Biochemist: The target is bacterial sporulation initiation phosphotransferase F: MARILLVDDEPSVRLFYSAVLADEGYDVVEAPSGAEALRLLDAEPPDLIVLDIRLRSQSGLELLQHIASHPARVPVIILTAYASFQDDYTTWLAESYVLKSSDPTEFLAEVHRVLDRRMGRSANLPLRPRNTVSDALFPPSS

The starting antibody Fv, with its heavy chain (HC) and light chain (LC) each numbered sequentially, is: VH: QVQLVQSGAEVKKPGASVKVSCKAFGYISRYTIIHWVRQAPGQGLEWVGWIVFGYRTARYAQKFQGRVTMTRDTSISTAYMELSRLRSDDTAVYYCARMDAFEGHKLDSWGQGTMVTVSS VL: DIQMTQSPSSVSASVGDRVTIACQASQYIDIELNWYQQRPGKAPQLLIYKADELASGVPSRFSGSGSGTDFTLTINSLQPEDFATYYCQQSDSDPYTFGGGTKLEIK

Here is the predicted structure of the unmutated complex.
């Protein structure tokens, strides 16, 4: 059973996505902050980190850089309300950039894809840049 | 906009189980979260647990772990709370309350409450 | 578990008075604090969420403030319908604990 670390400081959204992942059979560990996320990563590395880039007390992009340099090399999916960070090259350290939605279909597809890749997919696939066509979305309000 | 209507009052003996229903009228979705909260006579509010309506996952306060089960039937827009091995100190009004996961963590609609009396 | 301490446990006041009710969390919860009103024999009703946001249909005489661990509900110019019990609730993490309540009684 794959273990997923969910990092989000919005309690109701974190609760929803935790339930979505648990229903798929994943073992979910929650972190309400980057500090807690790093502590959990050091103690017992998960198979995947789901990270909100916007965290109230710290920069999620800085956290992503720290996770990417961690010896455990845990893949990251960004799950956030903000499309505007897609243009920041730091987000290329993540496997995927997914916008939060009440319909979790895209999110779950990316979780399954990334975990399949980690669990034994071909190492000969070319390095793919982050979603330059289908994910070039801007924030809905702007 | 959502109205929650709960099942009627119940009188139970110690050791029995009770299952309270909470039917939603109006729009309810997969990301609707139903909380259960109880209130013993003359006492404050006590959180029991929650379930995400679109999914099977539920979480319970530690005090109720092993005695409470929360389920739902999406075809009839109904959530359930079952409490087993009842004791006299489980006598309370049991409320269901609705939260929308994407509109903040707040209980914005409450059922009318279900009185559960546990007596010998 | 996050413990929520309300004070006072009861207040006697008159129509037209200003009342404040305090709520303290046992640990940092940022602004994840809700306030509910419960009239006798009725279900609770949401008043305020995220510390200071009025719920739909709530009169402007109600206001909330605070962040971190210390929060306040203020009722300006009490009306007869405001005599009820008030509960705070932290919404930061489960279990989503409530304060012990503040009963507002007519003097």
């Amino acid at each position: 059973m794959a273990r997923i670390l969910l990092v989000d400081d919005e309690p109701s959204v974190r609760l929803f996505y935790s339930a979505v992942l648990a229903d798929e059979g994943y073992d979910v560990v929650e972190a309400p902050s980057g500090a807690e996320a790093l502590r959990l990563l050091d103690a017992e590395p998960p198979d995947l980190i789901v990270l909100d880039i916007r965290l109230r007390s710290q920069s999620g992009l800085e956290l992503l850089q720290h996770i990417a340099s961690h010896p455990a090399r845990v893949p990251v999916i960004i799950l956030t309300a903000y499309a505007s960070f897609q243009d920041d090259y730091t987000t290329w350290l993540a496997e995927s950039y997914v916008l939060k939605s009440s319909d979790p279909t895209e999110f779950l597809a990316e979780v399954h894809r990334v975990l399949d890749r980690r669990m034994g997919r071909s190492a000969n696939l070319p390095l793919r840049p982050r979603n330059t066509v289908s994910d070039a979305l801007f924030p809905p309000s702007s | 906009q959502v109205q929650l209507v709960q099942s009627g009052a119940e009188v139970k003996k110690p050791g029995a189980s009770v299952k309270v229903s909470c039917k939603a009228f109006g729009y309810i979705s997969r990301y609707t979260i139903i909380h259960w909260v109880r209130q013993a006579p003359g006492q404050g509010l006590e959180w029991v647990g929650w379930i995400v309506f679109g999914y099977r996952t539920a979480r319970y306060a530690q005090k109720f772990q092993g005695r409470v089960t929360m389920t739902r039937d999406t075809s009839i827009s109904t959530a359930y709370m079952e409490l087993s091995r009842l004791r006299s100190d489980d006598t309370a009004v049991y409320y269901c309350a609705r939260m929308d996961a994407f509109e903040g963590h707040k209980l914005d609609s409450w059922g009318q409450g279900t009185m559960v009396t546990v007596s010998s | 578990d996050i413990q929520m301490t309300q004070s006072p446990s009861s207040v006697s006041a008159s129509v037209g008075d200003r009342v404040t009710i305090a709520c303290q969390a046992s640990q940092y919860i940022d602004i994840e604090l809700n306030w509910y009103q419960q009239r006798p024999g009725k279900a609770p009703q949401l008043l305020i969420y995220k510390a200071d946001e009025l719920a739909s249909g709530v009169p402007s005489r109600f206001s909330g403030s605070g962040s971190g661990t210390d929060f306040t509900l203020t009722i300006n110019s009490l009306q007869p319908e405001d005599f009820a019990t008030y509960y705070c609730q932290q919404s930061d993490s489960d279990p989503y604990t409530f304060g012990g309540g503040t009963k507002l009684e007519i003097k």

Structural biologist: All the structures and binding effects here come from computation, not measurement.

Biochemist: What does HC A101V do in CDR-H3?

Structural biologist: The modelled interface deteriorates sharply. HC Ala101 hydrogen-bonds through its backbone to target Ser12 and rests against target Phe16. With valine, the antibody cannot be placed reliably, so there are no new contacts to read. I infer that a branched side chain is too bulky where the loop approaches this helix.

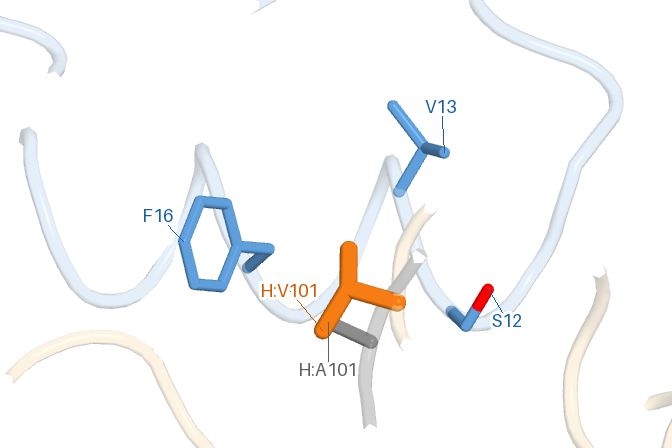
HC A101V is shown beside target Ser12, Val13 and Phe16, with the old side chain gray, the new one orange and the target residues blue. Dashes in these pictures mark polar contacts in a single prediction; the text follows the consensus of the predictions, so the two can differ.

Biochemist: And HC Y55N, in CDR-H2?

Structural biologist: That also brings a large deterioration. HC Tyr55 lies against target Phe16, Val20, Asp23 and Pro104, whereas the asparagine mutant has no dependable predicted arrangement. A short polar amide probably cannot cover this mostly nonpolar patch as the ring does.

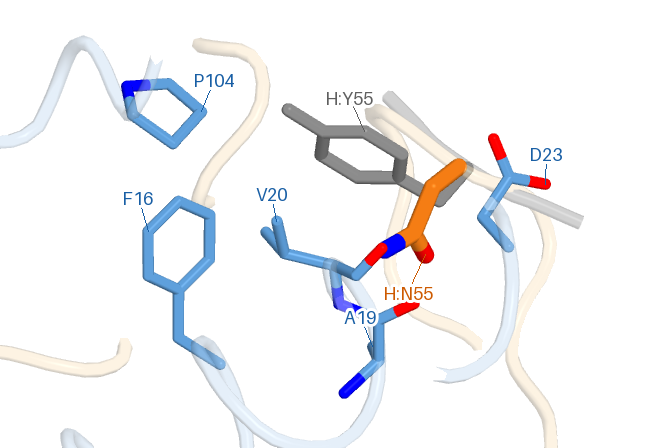
HC Y55N is overlaid on the earlier design's pose, with target Phe16, Val20, Asp23 and Pro104.

Biochemist: What about HC T57I in the same loop?

Structural biologist: The modelled interface deteriorates severely. HC Thr57 touches target Ala19 and hydrogen-bonds to its backbone. Isoleucine is also branched, but it is larger and lacks a hydroxyl. Either difference could matter, and the mutant's placement is too uncertain to say which. The starting design remains the running best.

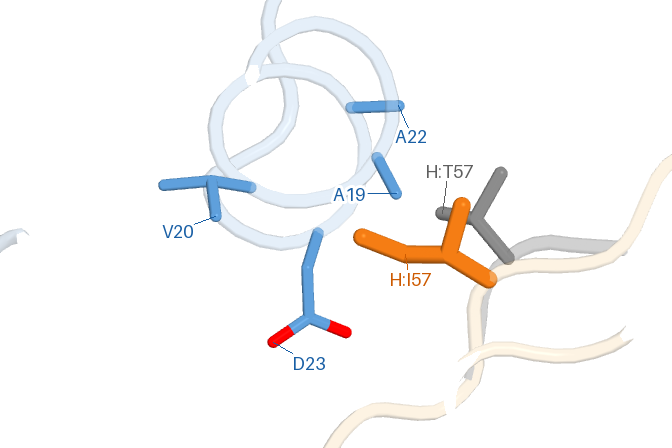
HC T57I is superimposed on the earlier design's pose, near target Ala19, Val20, Ala22 and Asp23.

Biochemist: How does LC S93R, in CDR-L3, fare?

Structural biologist: The modelled interface improves, and this mutant becomes the running best. LC Ser93 has no consistent contact with the target, and the arginine only grazes target Arg14. Such a faint contact between like charges does not explain the gain.

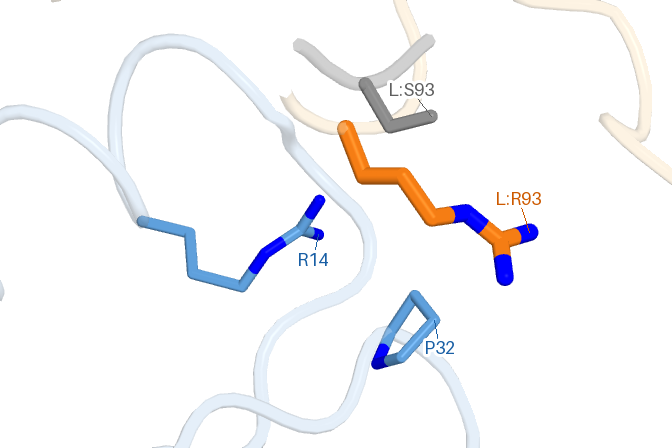
LC S93R is shown with target Arg14 and Pro32.

Biochemist: Suppose that arginine then becomes phenylalanine, LC R93F?

Structural biologist: The modelled interface holds about level, so arginine stays. The ring settles against target Arg14 and Pro32, making fuller contact than arginine does, yet brings no advantage. Since these two residues do similarly well, a positive charge seems unnecessary here.

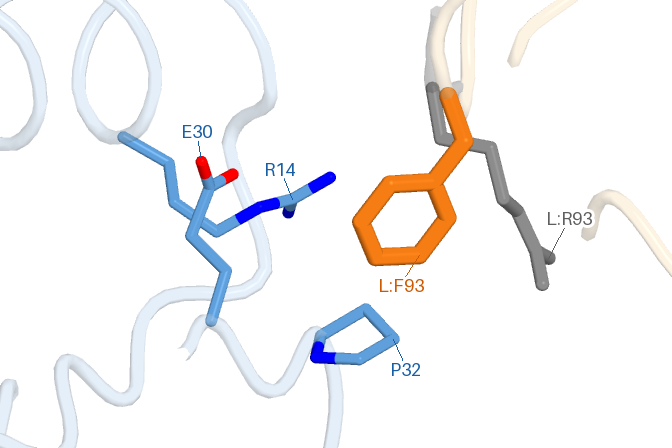
LC R93F appears with target Arg14, Glu30 and Pro32, with the old binder laid onto the new pose.

Biochemist: What happens with LC I31N in CDR-L1?

Structural biologist: The modelled interface deteriorates. In the running best, LC Ile31 leans on target Arg56, while asparagine makes no lasting contact. Elsewhere, HC Arg56 and HC Thr57 lose their hydrogen bonds to target Asp23. Isoleucine may suit the hydrocarbon part of the target's arginine, and the distant losses suggest that the antibody sits a little differently without it.

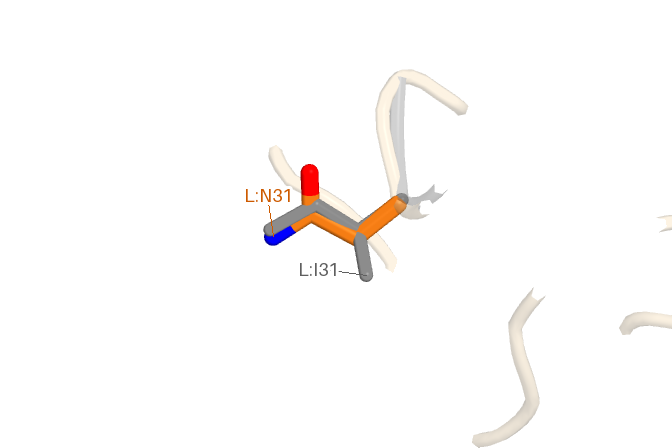
LC I31N is shown with the old binder laid onto the new pose and no target residue close enough to draw.

Biochemist: Back in CDR-H2, what comes of HC V52F?

Structural biologist: A steep deterioration of the modelled interface. Valine and phenylalanine both contact target Phe16 and Ala19, but the surroundings shift. HC Trp50 loses target Ala19, and HC Thr57 loses its hydrogen bonds to target Asp23. New contacts, HC His105 against target Leu15 and a salt bridge from LC Asp92 to target Arg14, do not compensate. The larger ring probably wedges its neighbours away from the helix.

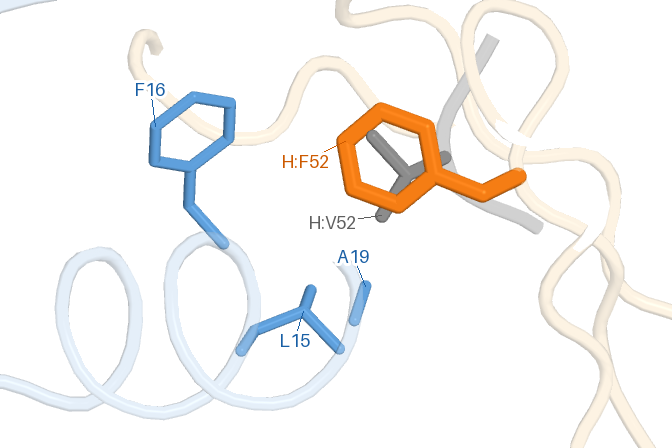
HC V52F is shown with target Leu15, Phe16 and Ala19.

Biochemist: And LC E32Y, in CDR-L1?

Structural biologist: This change improves the modelled interface and joins LC S93R in the running best. LC Glu32 touches target Pro11 and forms a salt bridge with target Arg56, but it also sits near the like charge of target Glu10. Tyrosine gives up the bridge, lies along target Asp9, Glu10 and Pro11, and hydrogen-bonds to the Asp9 backbone. Relief of charge repulsion is a plausible reason for the gain. HC Thr57 again loses its bonds to target Asp23, so those appear dispensable.

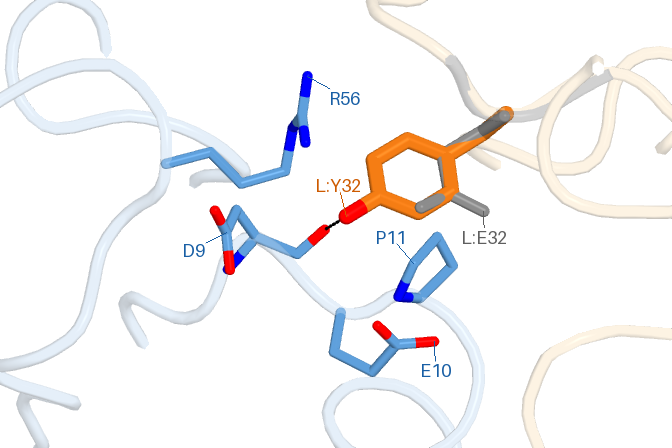
LC E32Y is shown among target Asp9, Glu10, Pro11 and Arg56.

Biochemist: What is the effect of HC G104Q in CDR-H3?

Structural biologist: The modelled interface deteriorates. HC Gly104 brushes target Glu10 and Ser12, and glutamine keeps only the light touch on Ser12. Those contacts explain little, though the loop may need glycine's small size or backbone freedom.

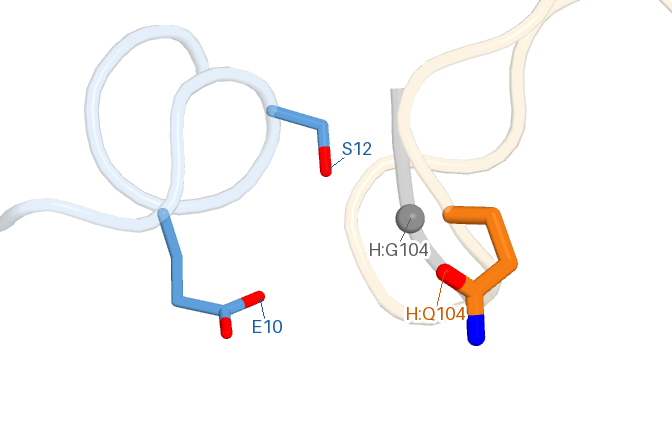
HC G104Q appears beside target Glu10 and Ser12.

Biochemist: How about proline in CDR-L1, with LC I31P?

Structural biologist: Here the deterioration is large. Proline still contacts target Arg56, as isoleucine does, but the salt bridges from LC Asp30 to target Arg56 and from LC Lys50 to target Glu10 disappear. HC Gly104 and HC His105 gain hydrogen bonds to target Ser12 without making up the loss. Proline's constrained backbone may reshape the loop and displace the charged groups around it.

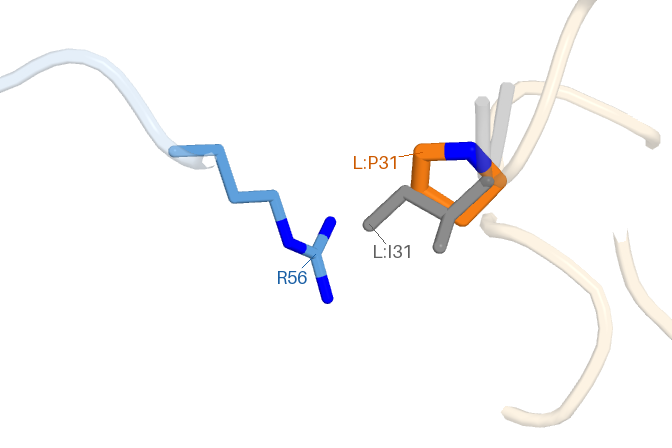
LC I31P is shown with target Arg56.

Biochemist: What if HC I33V, in CDR-H1, is combined with LC Y32R?

Structural biologist: With the pair, the modelled interface deteriorates, and neither change is kept. HC Val33 retains isoleucine's contact with target Leu15. LC Arg32 keeps the hydrogen bond to the target Asp9 backbone and the contact with Pro11, but loses tyrosine's packing against Asp9 and Glu10. Meanwhile HC Thr57 reaches target Ala22 and regains its bonds to Asp23. The cost could lie in a looser fit at target Leu15 or in a positive charge near target Arg56, but this mutant cannot separate the two changes.

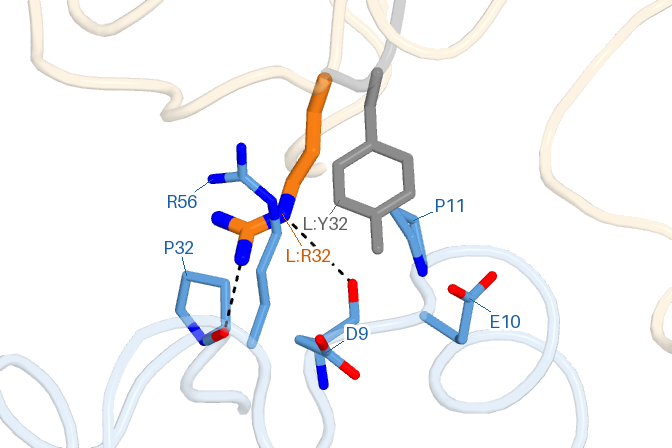
LC Y32R is shown with target Asp9, Glu10, Pro11, Pro32 and Arg56.

Biochemist: And LC Y32N on its own?

Structural biologist: The modelled interface is essentially unchanged in quality, and tyrosine stays. Asparagine keeps only the contact with target Pro11, losing the hydrogen bond and the packing along target Asp9 and Glu10. That suggests the earlier gain at this position owes more to removing glutamate's charge than to adding an aromatic ring.

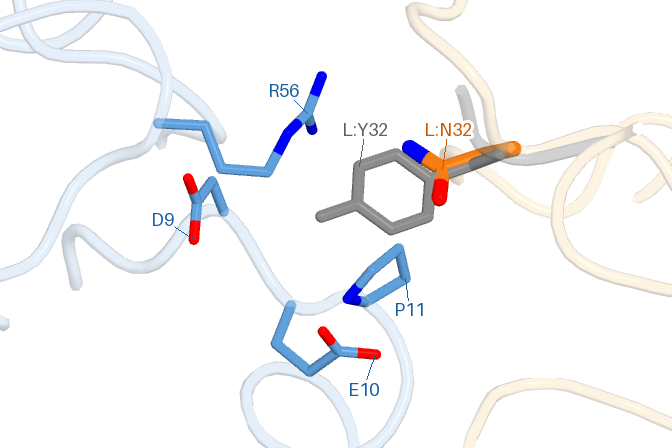
LC Y32N appears with target Asp9, Glu10, Pro11 and Arg56.

Biochemist: What does LC S91T do in CDR-L3?

Structural biologist: The modelled interface deteriorates greatly. Serine and threonine each just skim target Pro11, and HC His105 even gains a hydrogen bond to the target Ser12 backbone. The contacts do not account for the result. Perhaps the extra methyl group crowds the antibody's own loops.

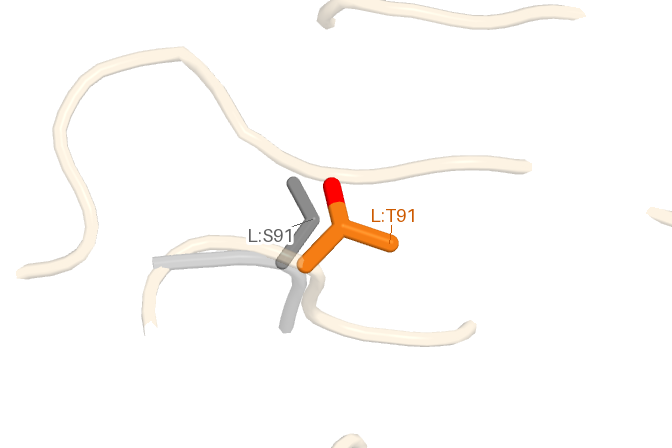
LC S91T is shown with no target residue near enough to draw.

Biochemist: How does HC Y27S, in CDR-H1, compare?

Structural biologist: It leaves the modelled interface about where it was and is not carried forward. Neither tyrosine nor serine makes a persistent contact with the target, which fits a position outside the binding surface.

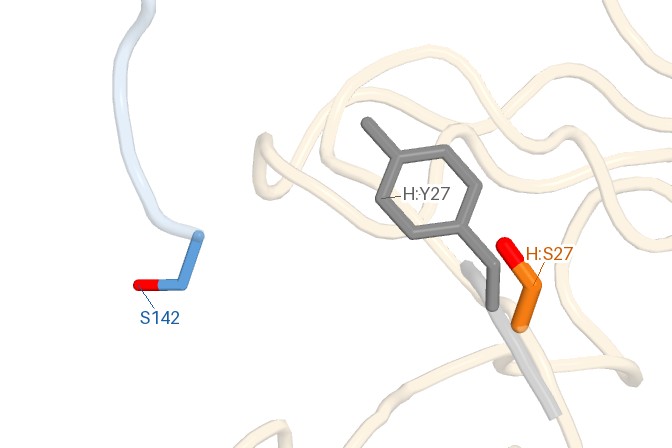
HC Y27S is shown with target Ser142.

Biochemist: What about HC Y31S in CDR-H1 together with LC D92G in CDR-L3?

Structural biologist: The modelled interface improves, and both changes enter the running best. HC Ser31 contacts target Phe16 and Ser102, just as tyrosine does. LC Gly92 keeps the backbone hydrogen bond to target Arg14 but gives up aspartate's salt bridge to it. Smaller residues may let the loops settle more comfortably, but no new contact explains the gain, and neither change can take the credit alone.

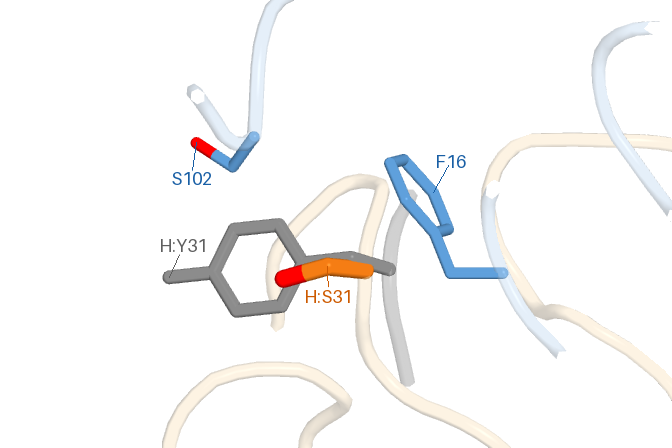
HC Y31S is shown beside target Phe16 and Ser102.

Biochemist: And HC D100E, in CDR-H3?

Structural biologist: The modelled interface neither improves nor deteriorates appreciably, so aspartate stays. HC Asp100 has only a glancing contact with target Ser12. Glutamate loses it, while HC His105 gains a backbone hydrogen bond to that serine. The length of this acidic side chain seems to matter little.

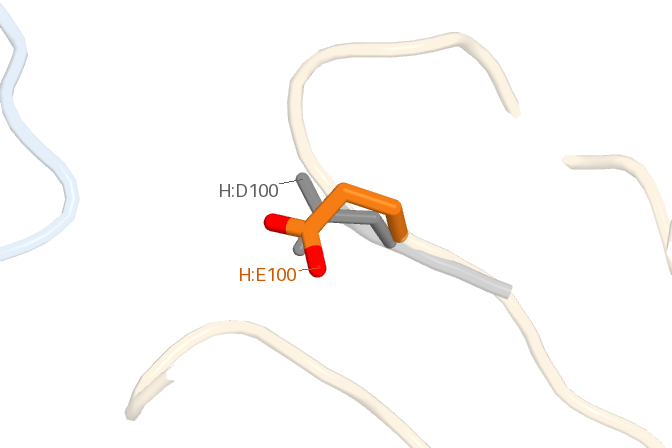
HC D100E is shown with no target residue within drawing distance.

Biochemist: Which design comes out best overall?

Structural biologist: The one carrying HC Y31S with LC E32Y, D92G and S93R. Its modelled interface is greatly improved over the start and is predicted with confidence. Its sequence is: VH: QVQLVQSGAEVKKPGASVKVSCKAFGYISRSTIIHWVRQAPGQGLEWVGWIVFGYRTARYAQKFQGRVTMTRDTSISTAYMELSRLRSDDTAVYYCARMDAFEGHKLDSWGQGTMVTVSS VL: DIQMTQSPSSVSASVGDRVTIACQASQYIDIYLNWYQQRPGKAPQLLIYKADELASGVPSRFSGSGSGTDFTLTINSLQPEDFATYYCQQSGRDPYTFGGGTKLEIK

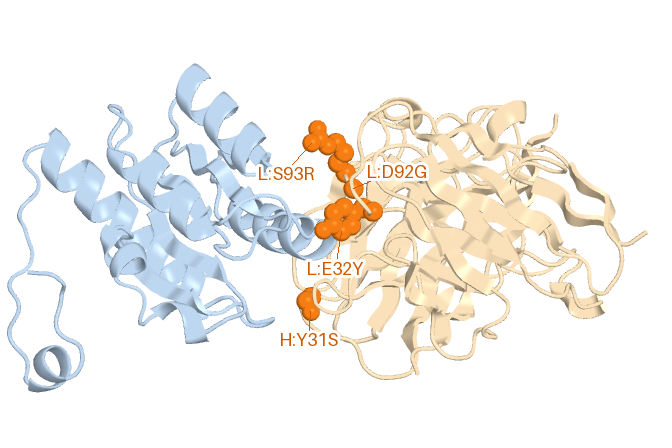
The whole final complex is shown with the target pale blue, the binder pale orange and the side chains that differ from the start as orange spheres.

Biochemist: So what does this target want from a binder?

Structural biologist: The predictions favor a close, largely nonpolar fit along the helix bearing target Leu15, Phe16 and Ala19. HC Ile33, HC Trp50 and LC Tyr96 cover target Leu15, while HC Val52, Tyr55, Ala101 and Phe102 gather around target Phe16. Size appears to matter in both directions, so keep the broad ring of HC Tyr55 and the small side chains of HC Val52 and Ala101.

Polar contacts frame that core. HC Thr57 hydrogen-bonds to the target Ala19 backbone, and HC Arg59 engages target Ser18 and Glu30. Salt bridges also link HC Arg30 to target Asp103, LC Asp30 to target Arg56, and LC Lys50 to target Glu10.

Near target Glu10, Pro11 and Arg56, the predictions favor LC Ile31 followed by a neutral residue, either tyrosine or asparagine. They prefer arginine or phenylalanine to serine at LC position 93, and they favor HC Ser31 and LC Gly92 as a pair. They argue against extra bulk at HC Gly104 or LC Ser91, isoleucine in place of HC Thr57, and proline or asparagine in place of LC Ile31. Throughout, predicted binding appears to depend more on suitable size and charge than on adding contacts.